# Reading an Interface One Change at a Time: A Minibinder Against a ParE-like Toxin

The target is a ParE-like toxin domain from a bacterial type II toxin-antitoxin system, a family in which a partner antitoxin normally holds the toxin in check. The binder is a 70-residue minibinder. Every structure and every effect below is computed by a prediction model, not measured, and real binding may differ.

Target sequence: MSEEQNEKKIEVYQTRRFAKALDKLSEALQAIVEDEIDTIVANPTIGEQKRGDLSFLRVHKFQLNNRLTLLGYSWVEDKLELYLLSVGPHENFYQQQKQHRKADLTLIG

Starting binder sequence: MRVIEDRENGRIRIIYDDGTELEIVYRRLPDGRYRMRVIPLTDDPRIGYPYLVVVDEETFRRKALEIINR

Co-folded model of the target and the binder:
């Protein structure tokens, strides 16, 4: 009875920076990113888990407008929560994630 | 909390008591489902927002209420 709200469905959240990056894309490019998110939701471990101070981060790589694009996310398996953190080109991607590390860890819990 | 609805343009703006502010942008699709997005309006990197795209009407209503009543 008390477990009716404990669905096995994955809850998906996003950071403000992820939402802004997605919002800047054309509708066609947004659809491509959304399809890649569907792929991640179907298999949350598909992204390469990073190491060290970025061990909370998984990275899924895909082509967007003929450019290698990285989607950074965290998968919290025991809570069934997926956190979309960042999406953008490879240049400076990991340094940017280090910049956001404290806020992202606070968000994830 | 203030909720400002613009049903003509499919927008719901929510201003929570702590000053957090976001907007739900939605559109009813021809098949009866909804495309919805959450637009964060507060510049606080510690806040997360639900990610939603295309959902059935039941999920849209439930998620919209959850966001409003958070």
């Amino acid at each position: 009875m008390s477990e009716e709200q404990n669905e096995k469905k994955i809850e998906v959240y996003q950071t403000r920076r992820f939402a802004k990056a997605l919002d800047k894309l054309s509708e066609a490019l947004q659809a491509i990113v959304e399809d890649e998110i569907d792929t991640i939701v179907a298999n949350p471990t598909i992204g390469e888990q990073k190491r060290g101070d970025l061990s909370f981060l998984r990275v899924h790589k895909f082509q967007l407008n003929n450019r290698l694009t990285l989607l950074g996310y965290s998968w919290v398996e025991d809570k069934l929560e997926l956190y979309l953190l960042s999406v953008g080109p490879h240049e400076n991607f990991y340094q940017q994630q280090k910049q956001h590390r404290k806020a992202d860890l606070t968000l994830i819990g | 909390m203030r909720v400002i609805e613009d049903r003509e343009n499919g927008r719901i703006r929510i201003i929570y008591d702590d000053g957090t502010e976001l907007e739900i942008v939605y559109r009813r699709l021809p098949d009866g489902r909804y495309r919805m997005r959450v637009i964060p309006l507060t510049d606080d990197p510690r806040i997360g927002y639900p990610y939603l795209v295309v959902v059935d009407e039941e999920t849209f209503r439930r998620k919209a209420l959850e966001i409003i009543n958070r």

The starting design meets the target along two of its strands and the loops beside them, with help from its helix. On strand 5, binder Y49 and Y51 pair backbone to backbone with target Q14 and V12, extending a target strand. The ring of Y51 also rests on target I37 and L84. On strand 4, binder R35 and R37 form salt bridges with target E34 and D23, two acidic residues on helices. In the loop between these strands, binder D43 pairs with target R16, while K63 on the binder's helix reaches target E11.

Each round makes one change to the running best, which at first is this starting design. A change that ranks higher is carried forward; otherwise the running best stays as it was.

## Round 1: V54P

The change swaps valine for proline at binder position 54, in the loop after strand 5. It outperforms the starting design in silico and becomes the running best. V54 has no steady contact with the target, and P54 only brushes target D38. The larger differences lie elsewhere: binder R11 and R27 gain salt bridges with target D23 and E34, though P40 and D43 lose some packing. The benefit may therefore come from these new charge pairs more than from the proline's own touch.

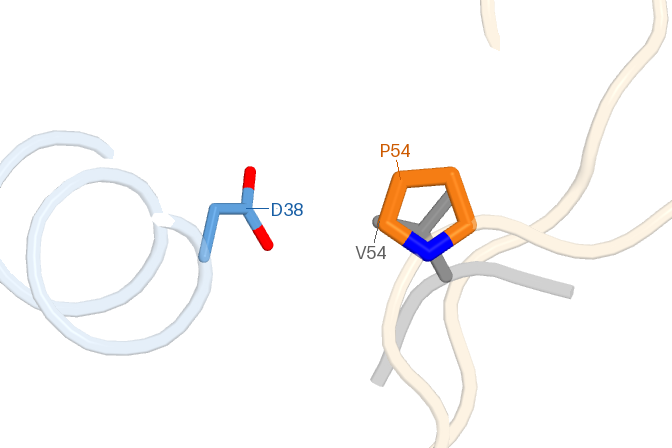
V54P with the old binder laid onto the new pose: old side chain gray, new one orange, target residue D38 blue. Throughout, dashed lines are the polar contacts of just the one model drawn; only those that persist from model to model count as bonds in the text.

## Round 2: V38I

Here valine becomes isoleucine at binder position 38, on strand 4. Predicted affinity is lower, and the running best stays. The backbone of residue 38 hydrogen-bonds to target Q14 both before and after, so the main local contact survives. Binder R37 and D43 even pick up packing on target D23 and R16, while V53 loses its packing on target V41. Isoleucine is one carbon larger than valine, and that extra bulk may be poorly accommodated here.

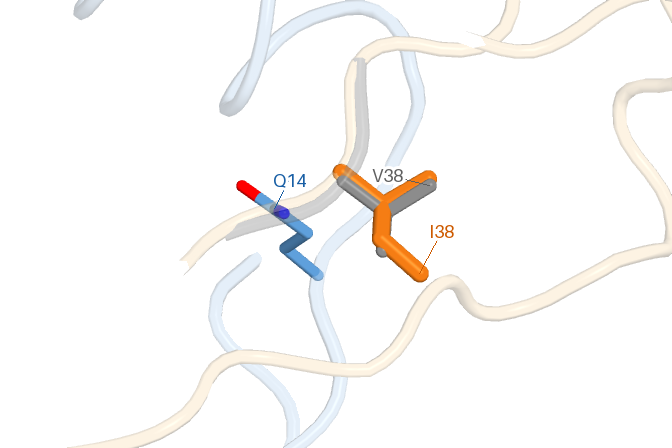
V38I on strand 4, with target residue Q14.

## Round 3: G48I

Glycine gives way to isoleucine at binder position 48, in the loop just before strand 5. The change underperforms the running best in silico and is dropped. G48 lies lightly against target Y13, Q14 and L107; I48 packs more firmly on Y13 and L107. More contact does not bring a better prediction, perhaps because a bulky side chain costs this tight loop more than it gains.

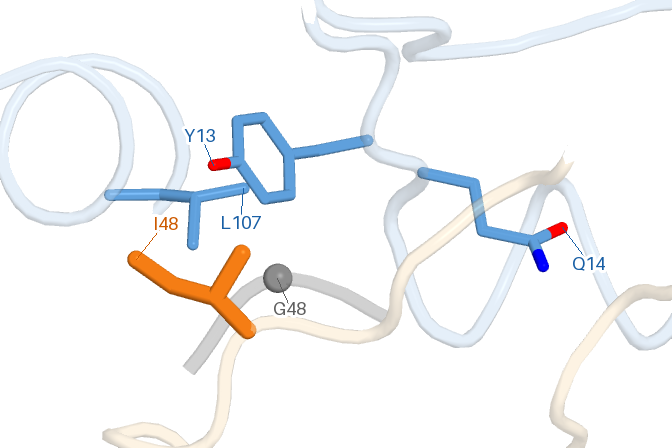
G48I in the loop before strand 5, with target residues Y13, Q14 and L107.

## Round 4: Y51F

This change removes only the hydroxyl group from the tyrosine at binder position 51, on strand 5. It is predicted to be harmful, and the running best stays. The backbone pairing with target V12 remains, and the ring still packs on V12, I37 and L84, now touching Q14 as well. The listed contacts do not account for the drop. The missing polar hydroxyl is the likeliest suspect, since it is the only thing the side chain has lost.

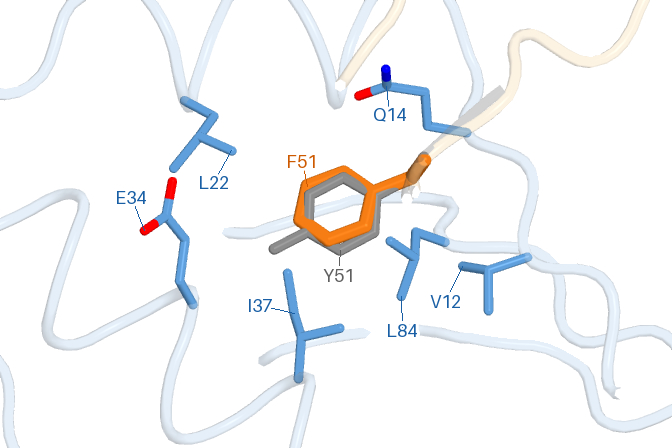
Y51F on strand 5, with target residues V12, Q14, L22, E34, I37 and L84.

## Round 5: I47G

Isoleucine is replaced by glycine at binder position 47, in the same loop as G48. Predicted affinity is higher, and the design with V54P/I47G becomes the running best. I47 makes only light contact with target L107, whereas G47 lies lightly against Q14, T15, R16 and L107. Nearby, the backbone of binder Y49 gains a hydrogen bond to target Q14, and Y49 now packs on T15. Removing a large side chain that did little may let the loop settle closer to the target.

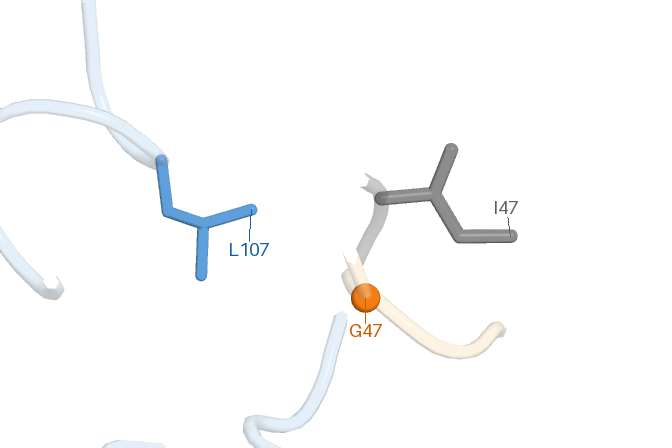
I47G in the loop before strand 5, with target residue L107.

## Round 6: Y49P

Tyrosine becomes proline at binder position 49, at the start of strand 5. The change underperforms by a wide margin in silico and is not kept. Y49 pairs with target Q14 through its backbone and lays its side chain on T15 and R16. P49 keeps the backbone pairing but loses the additional hydrogen bond to Q14 and the packing on T15 and R16. The salt bridge between binder K63 and target E11 disappears too. Proline's small ring probably cannot replace the broad aromatic surface of tyrosine.

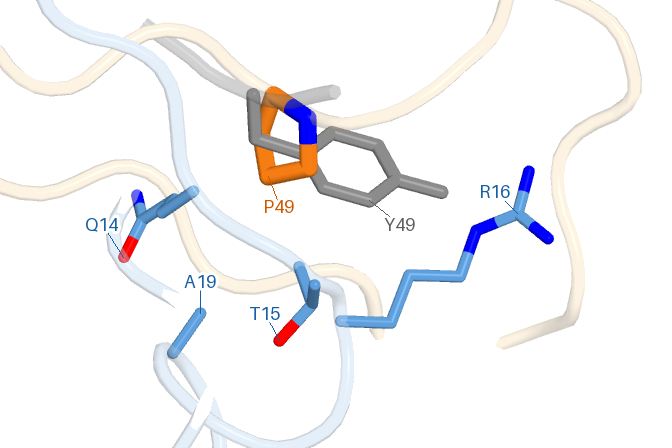
Y49P on strand 5, with target residues Q14, T15, R16 and A19.

## Round 7: G48L

Position 48 is tried again, this time with leucine in place of glycine and with G47 beside it. The change is predicted to be harmless, ranking about level with the running best, which stays. L48 packs on target T15, Y83 and L107, where G48 made only light contact. At the same time, Y49 loses its additional backbone hydrogen bond to Q14. The new greasy contact and the lost polar one may roughly cancel.

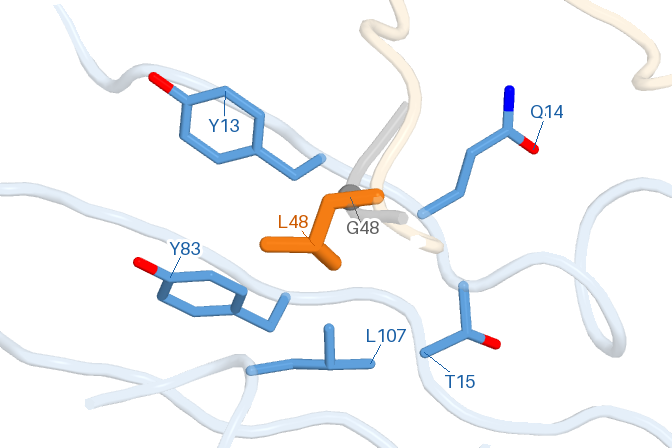
G48L in the loop before strand 5, with target residues Y13, Q14, T15, Y83 and L107.

## Round 8: Y51F

The change from round 4 returns, now in the background that carries I47G. Once more phenylalanine is predicted to be harmful, and Y51 stays. The ring's packing on target V12, Q14, I37 and L84 is unchanged, as is the backbone pairing with V12. The one listed loss is the additional hydrogen bond from the backbone of Y49 to Q14. As before, the absent hydroxyl is a reasonable explanation, but not one the contacts prove.

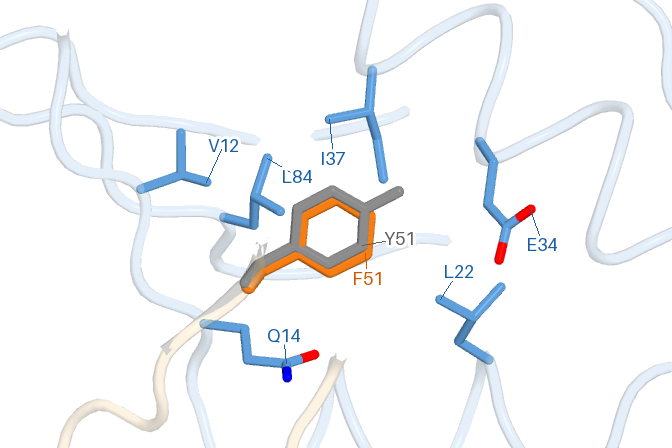
Y51F in the newer background, with target residues V12, Q14, L22, E34, I37 and L84.

## Round 9: K63L

Lysine becomes leucine at binder position 63, on the helix. Predicted affinity is much lower, and the running best stays. K63 forms a salt bridge with target E11; L63 has no steady contact with the target at all. Y49 and Y51 also lose some of their contacts with Q14 and T15. An uncharged side chain cannot pair with the acidic E11, which probably explains at least part of the fall.

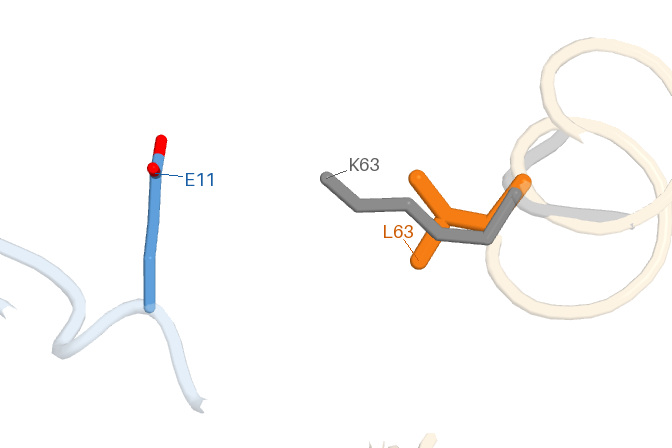
K63L on the binder's helix, with target residue E11.

## Round 10: R11S

At binder position 11, on strand 2, arginine is exchanged for serine. The change is predicted to be strongly harmful and is dropped. In the running best, R11 touches target D23 only lightly; S11 does not reach the target steadily. Binder I39 loses its packing on D23, and the tyrosines at 49 and 51 lose contacts with Q14. Serine is short and uncharged, so the likely cost is a positive charge beside an acidic residue.

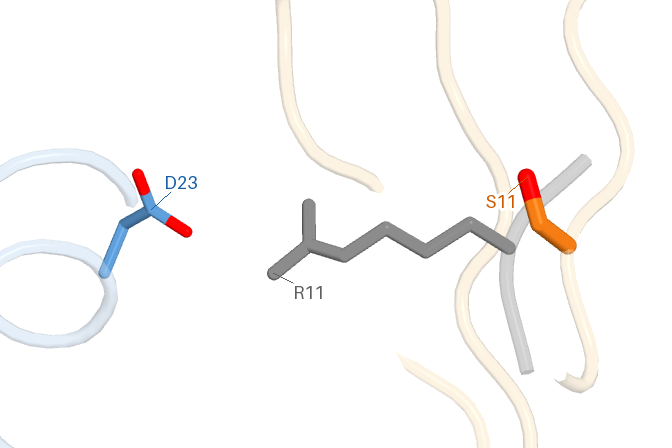
R11S on strand 2, with target residue D23.

## Round 11: R11L

The same arginine is now replaced by leucine, which is larger than serine but also uncharged. It too underperforms by a wide margin in silico, and R11 stays. L11 has no steady contact with the target, and Y49 and Y51 again lose contacts with Q14. Because a small polar residue and a larger greasy one both fail, the shared loss of positive charge near D23 is the simplest reading.

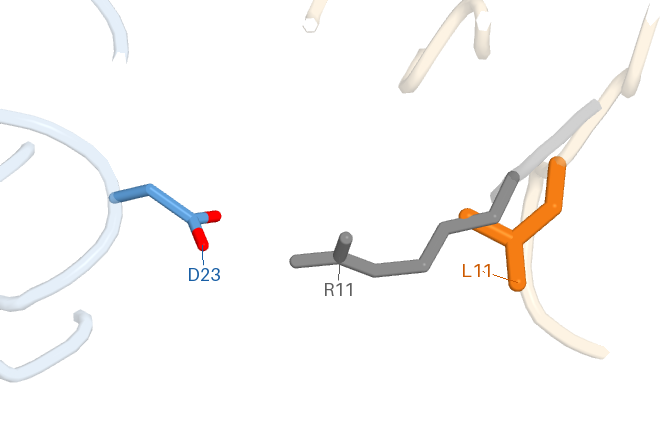
R11L on strand 2, with target residue D23.

## Round 12: I39V

Isoleucine is trimmed to valine at binder position 39, on strand 4. The change outperforms the running best by a wide margin in silico, and V54P/I47G/I39V becomes the new one. Residue 39 packs on target D23 before and after, while neighboring R37 gains packing on D23. So small a difference in contacts hardly explains so large a gain. The slimmer side chain may simply sit with less crowding.

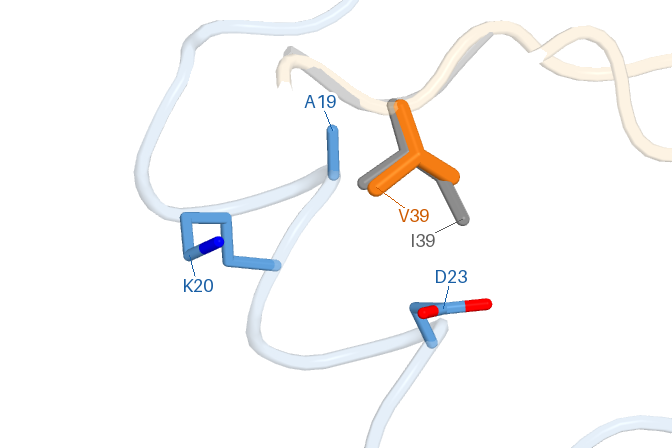
I39V on strand 4, with target residues A19, K20 and D23.

## Round 13: V25L

Valine is enlarged to leucine at binder position 25, on strand 3. Predicted affinity falls far below that of the running best, which stays. Residue 25 touches target D23 only lightly in either form. However, R11 loses its salt bridge with D23, and Y49 and Y51 lose contacts with Q14; new packing of P40 on A19 does not compensate. The longer leucine may disturb the neighboring charge pair.

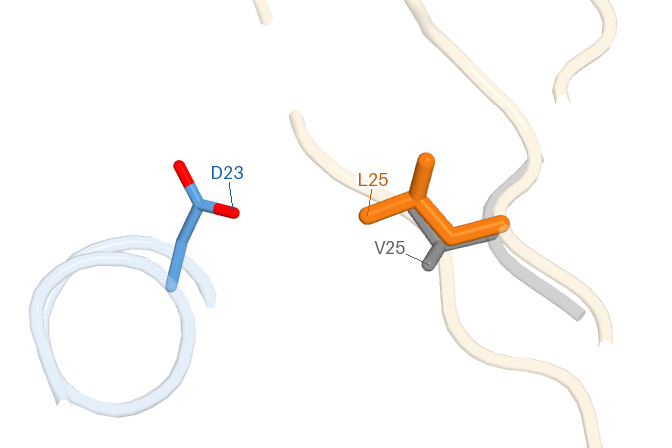
V25L on strand 3, with target residue D23.

## Round 14: P40A

Proline becomes alanine at binder position 40, at the end of strand 4. The change is predicted to be strongly harmful, and P40 stays. In the running best, P40 packs on target R16, and its backbone hydrogen-bonds to K20. With A40 the model does not settle on a trustworthy placement of the binder, so there are no new contacts to compare. Alanine's smaller surface against R16 may contribute.

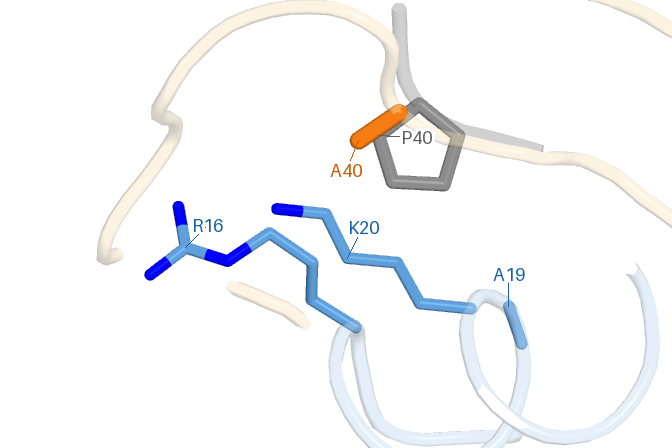
P40A on strand 4, with target residues R16, A19 and K20.

## Round 15: V39E

Position 39 is revisited, with glutamate replacing valine. This underperforms by a wide margin in silico, and the running best stays. E39 still packs on target D23, but it brings a negative charge close to another one. The salt bridge from R11 to D23 is lost, along with R37's packing there and a backbone hydrogen bond from Y49 to Q14. Repulsion between like charges is the probable cause.

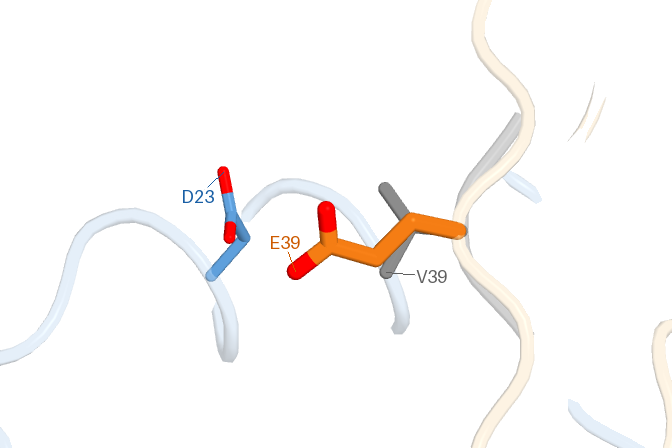
V39E on strand 4, with target residue D23.

## Round 16: R35L

Arginine becomes leucine at binder position 35, on strand 4. Predicted affinity is much lower, and R35 stays. In the running best it packs on target E34 and forms salt bridges with both E34 and D38. With L35 the model again finds no placement it trusts, so the replacement's contacts cannot be read. Leucine can offer neither acidic partner a positive charge, which likely matters.

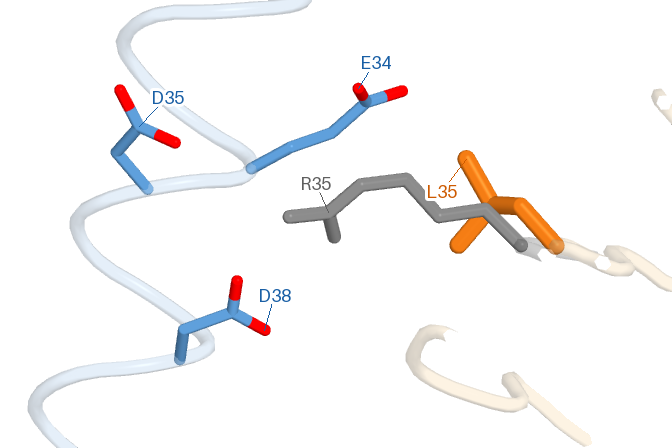
R35L on strand 4, with target residues E34, D35 and D38.

## Round 17: V38L

Leucine takes the place of valine at binder position 38, where isoleucine was tried earlier. It is predicted to be strongly harmful, and the running best stays. The backbone hydrogen bond from residue 38 to target Q14 persists, yet Y49, P50 and Y51 all lose contacts with Q14. Both larger side chains fall short here, which suggests that the position has little room to spare.

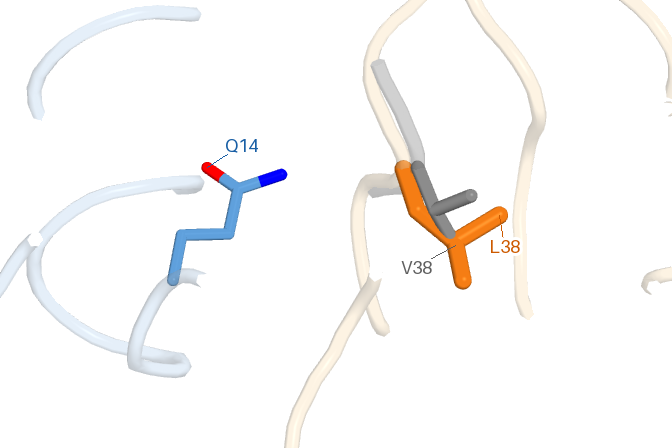
V38L on strand 4, with target residue Q14.

## Round 18: V53I

Valine becomes isoleucine at binder position 53, in the loop after strand 5. The change underperforms by a wide margin in silico and is not carried forward. Residue 53 packs on target V41 in both versions, and no other contact is listed as changing. The contacts therefore leave the result unexplained, although the added bulk may be unwelcome.

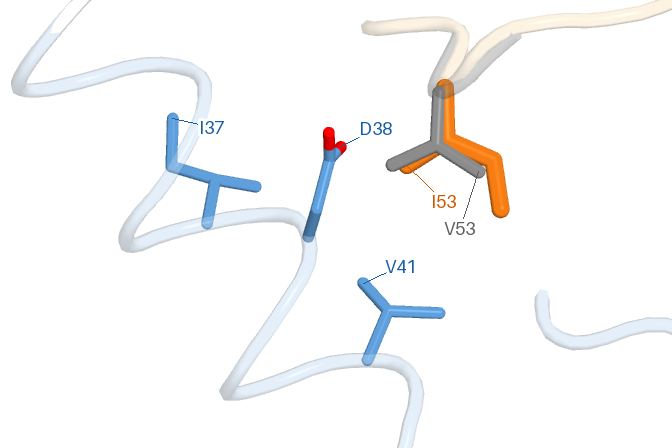
V53I in the loop after strand 5, with target residues I37, D38 and V41.

## The final design

The best design overall is the start plus V54P/I47G/I39V. It is predicted to be far better than the starting design, and the model is confident of its pose.

Final binder sequence: MRVIEDRENGRIRIIYDDGTELEIVYRRLPDGRYRMRVVPLTDDPRGGYPYLVPVDEETFRRKALEIINR

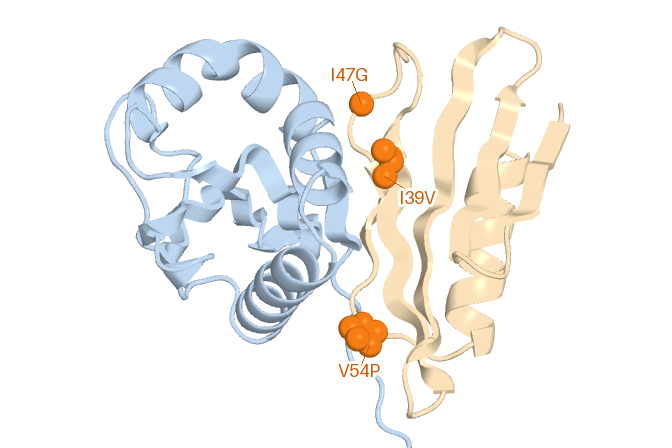
The whole final complex, target pale blue and binder pale orange, with the side chains that differ from the start as orange spheres.

## What this target wants from a binder

The predictions favor positive charge facing the target's acidic helix residues. Binder R35 serves E34 and D38, R11 serves D23, and K63 serves E11 on a strand. Every uncharged replacement tried at these positions ranks far lower. R37 and R27 make similar salt bridges in the final model, but they were never varied, so their importance is only inferred. A negative charge facing D23, as in V39E, is best avoided.

Strand 5 calls for tyrosines that add side-chain contact to backbone pairing. Y49 covers T15 and R16, and proline is a poor substitute. Y51 lies over V12, Q14, I37 and L84, and keeping its hydroxyl is favored in both backgrounds tested.

Elsewhere, compact side chains do best. Valine is preferred to the larger aliphatic residues tried at 25, 38, 39 and 53, even where the contacts barely change. Proline is favored at 40 and 54. In the loop before strand 5, glycine beats isoleucine at 47; at 48, isoleucine is worse and leucine merely neutral, so filling that space earns nothing in these predictions. The broader lesson is to keep the charge pairs and the tyrosines, and to be wary of added bulk, even when it appears to add contact.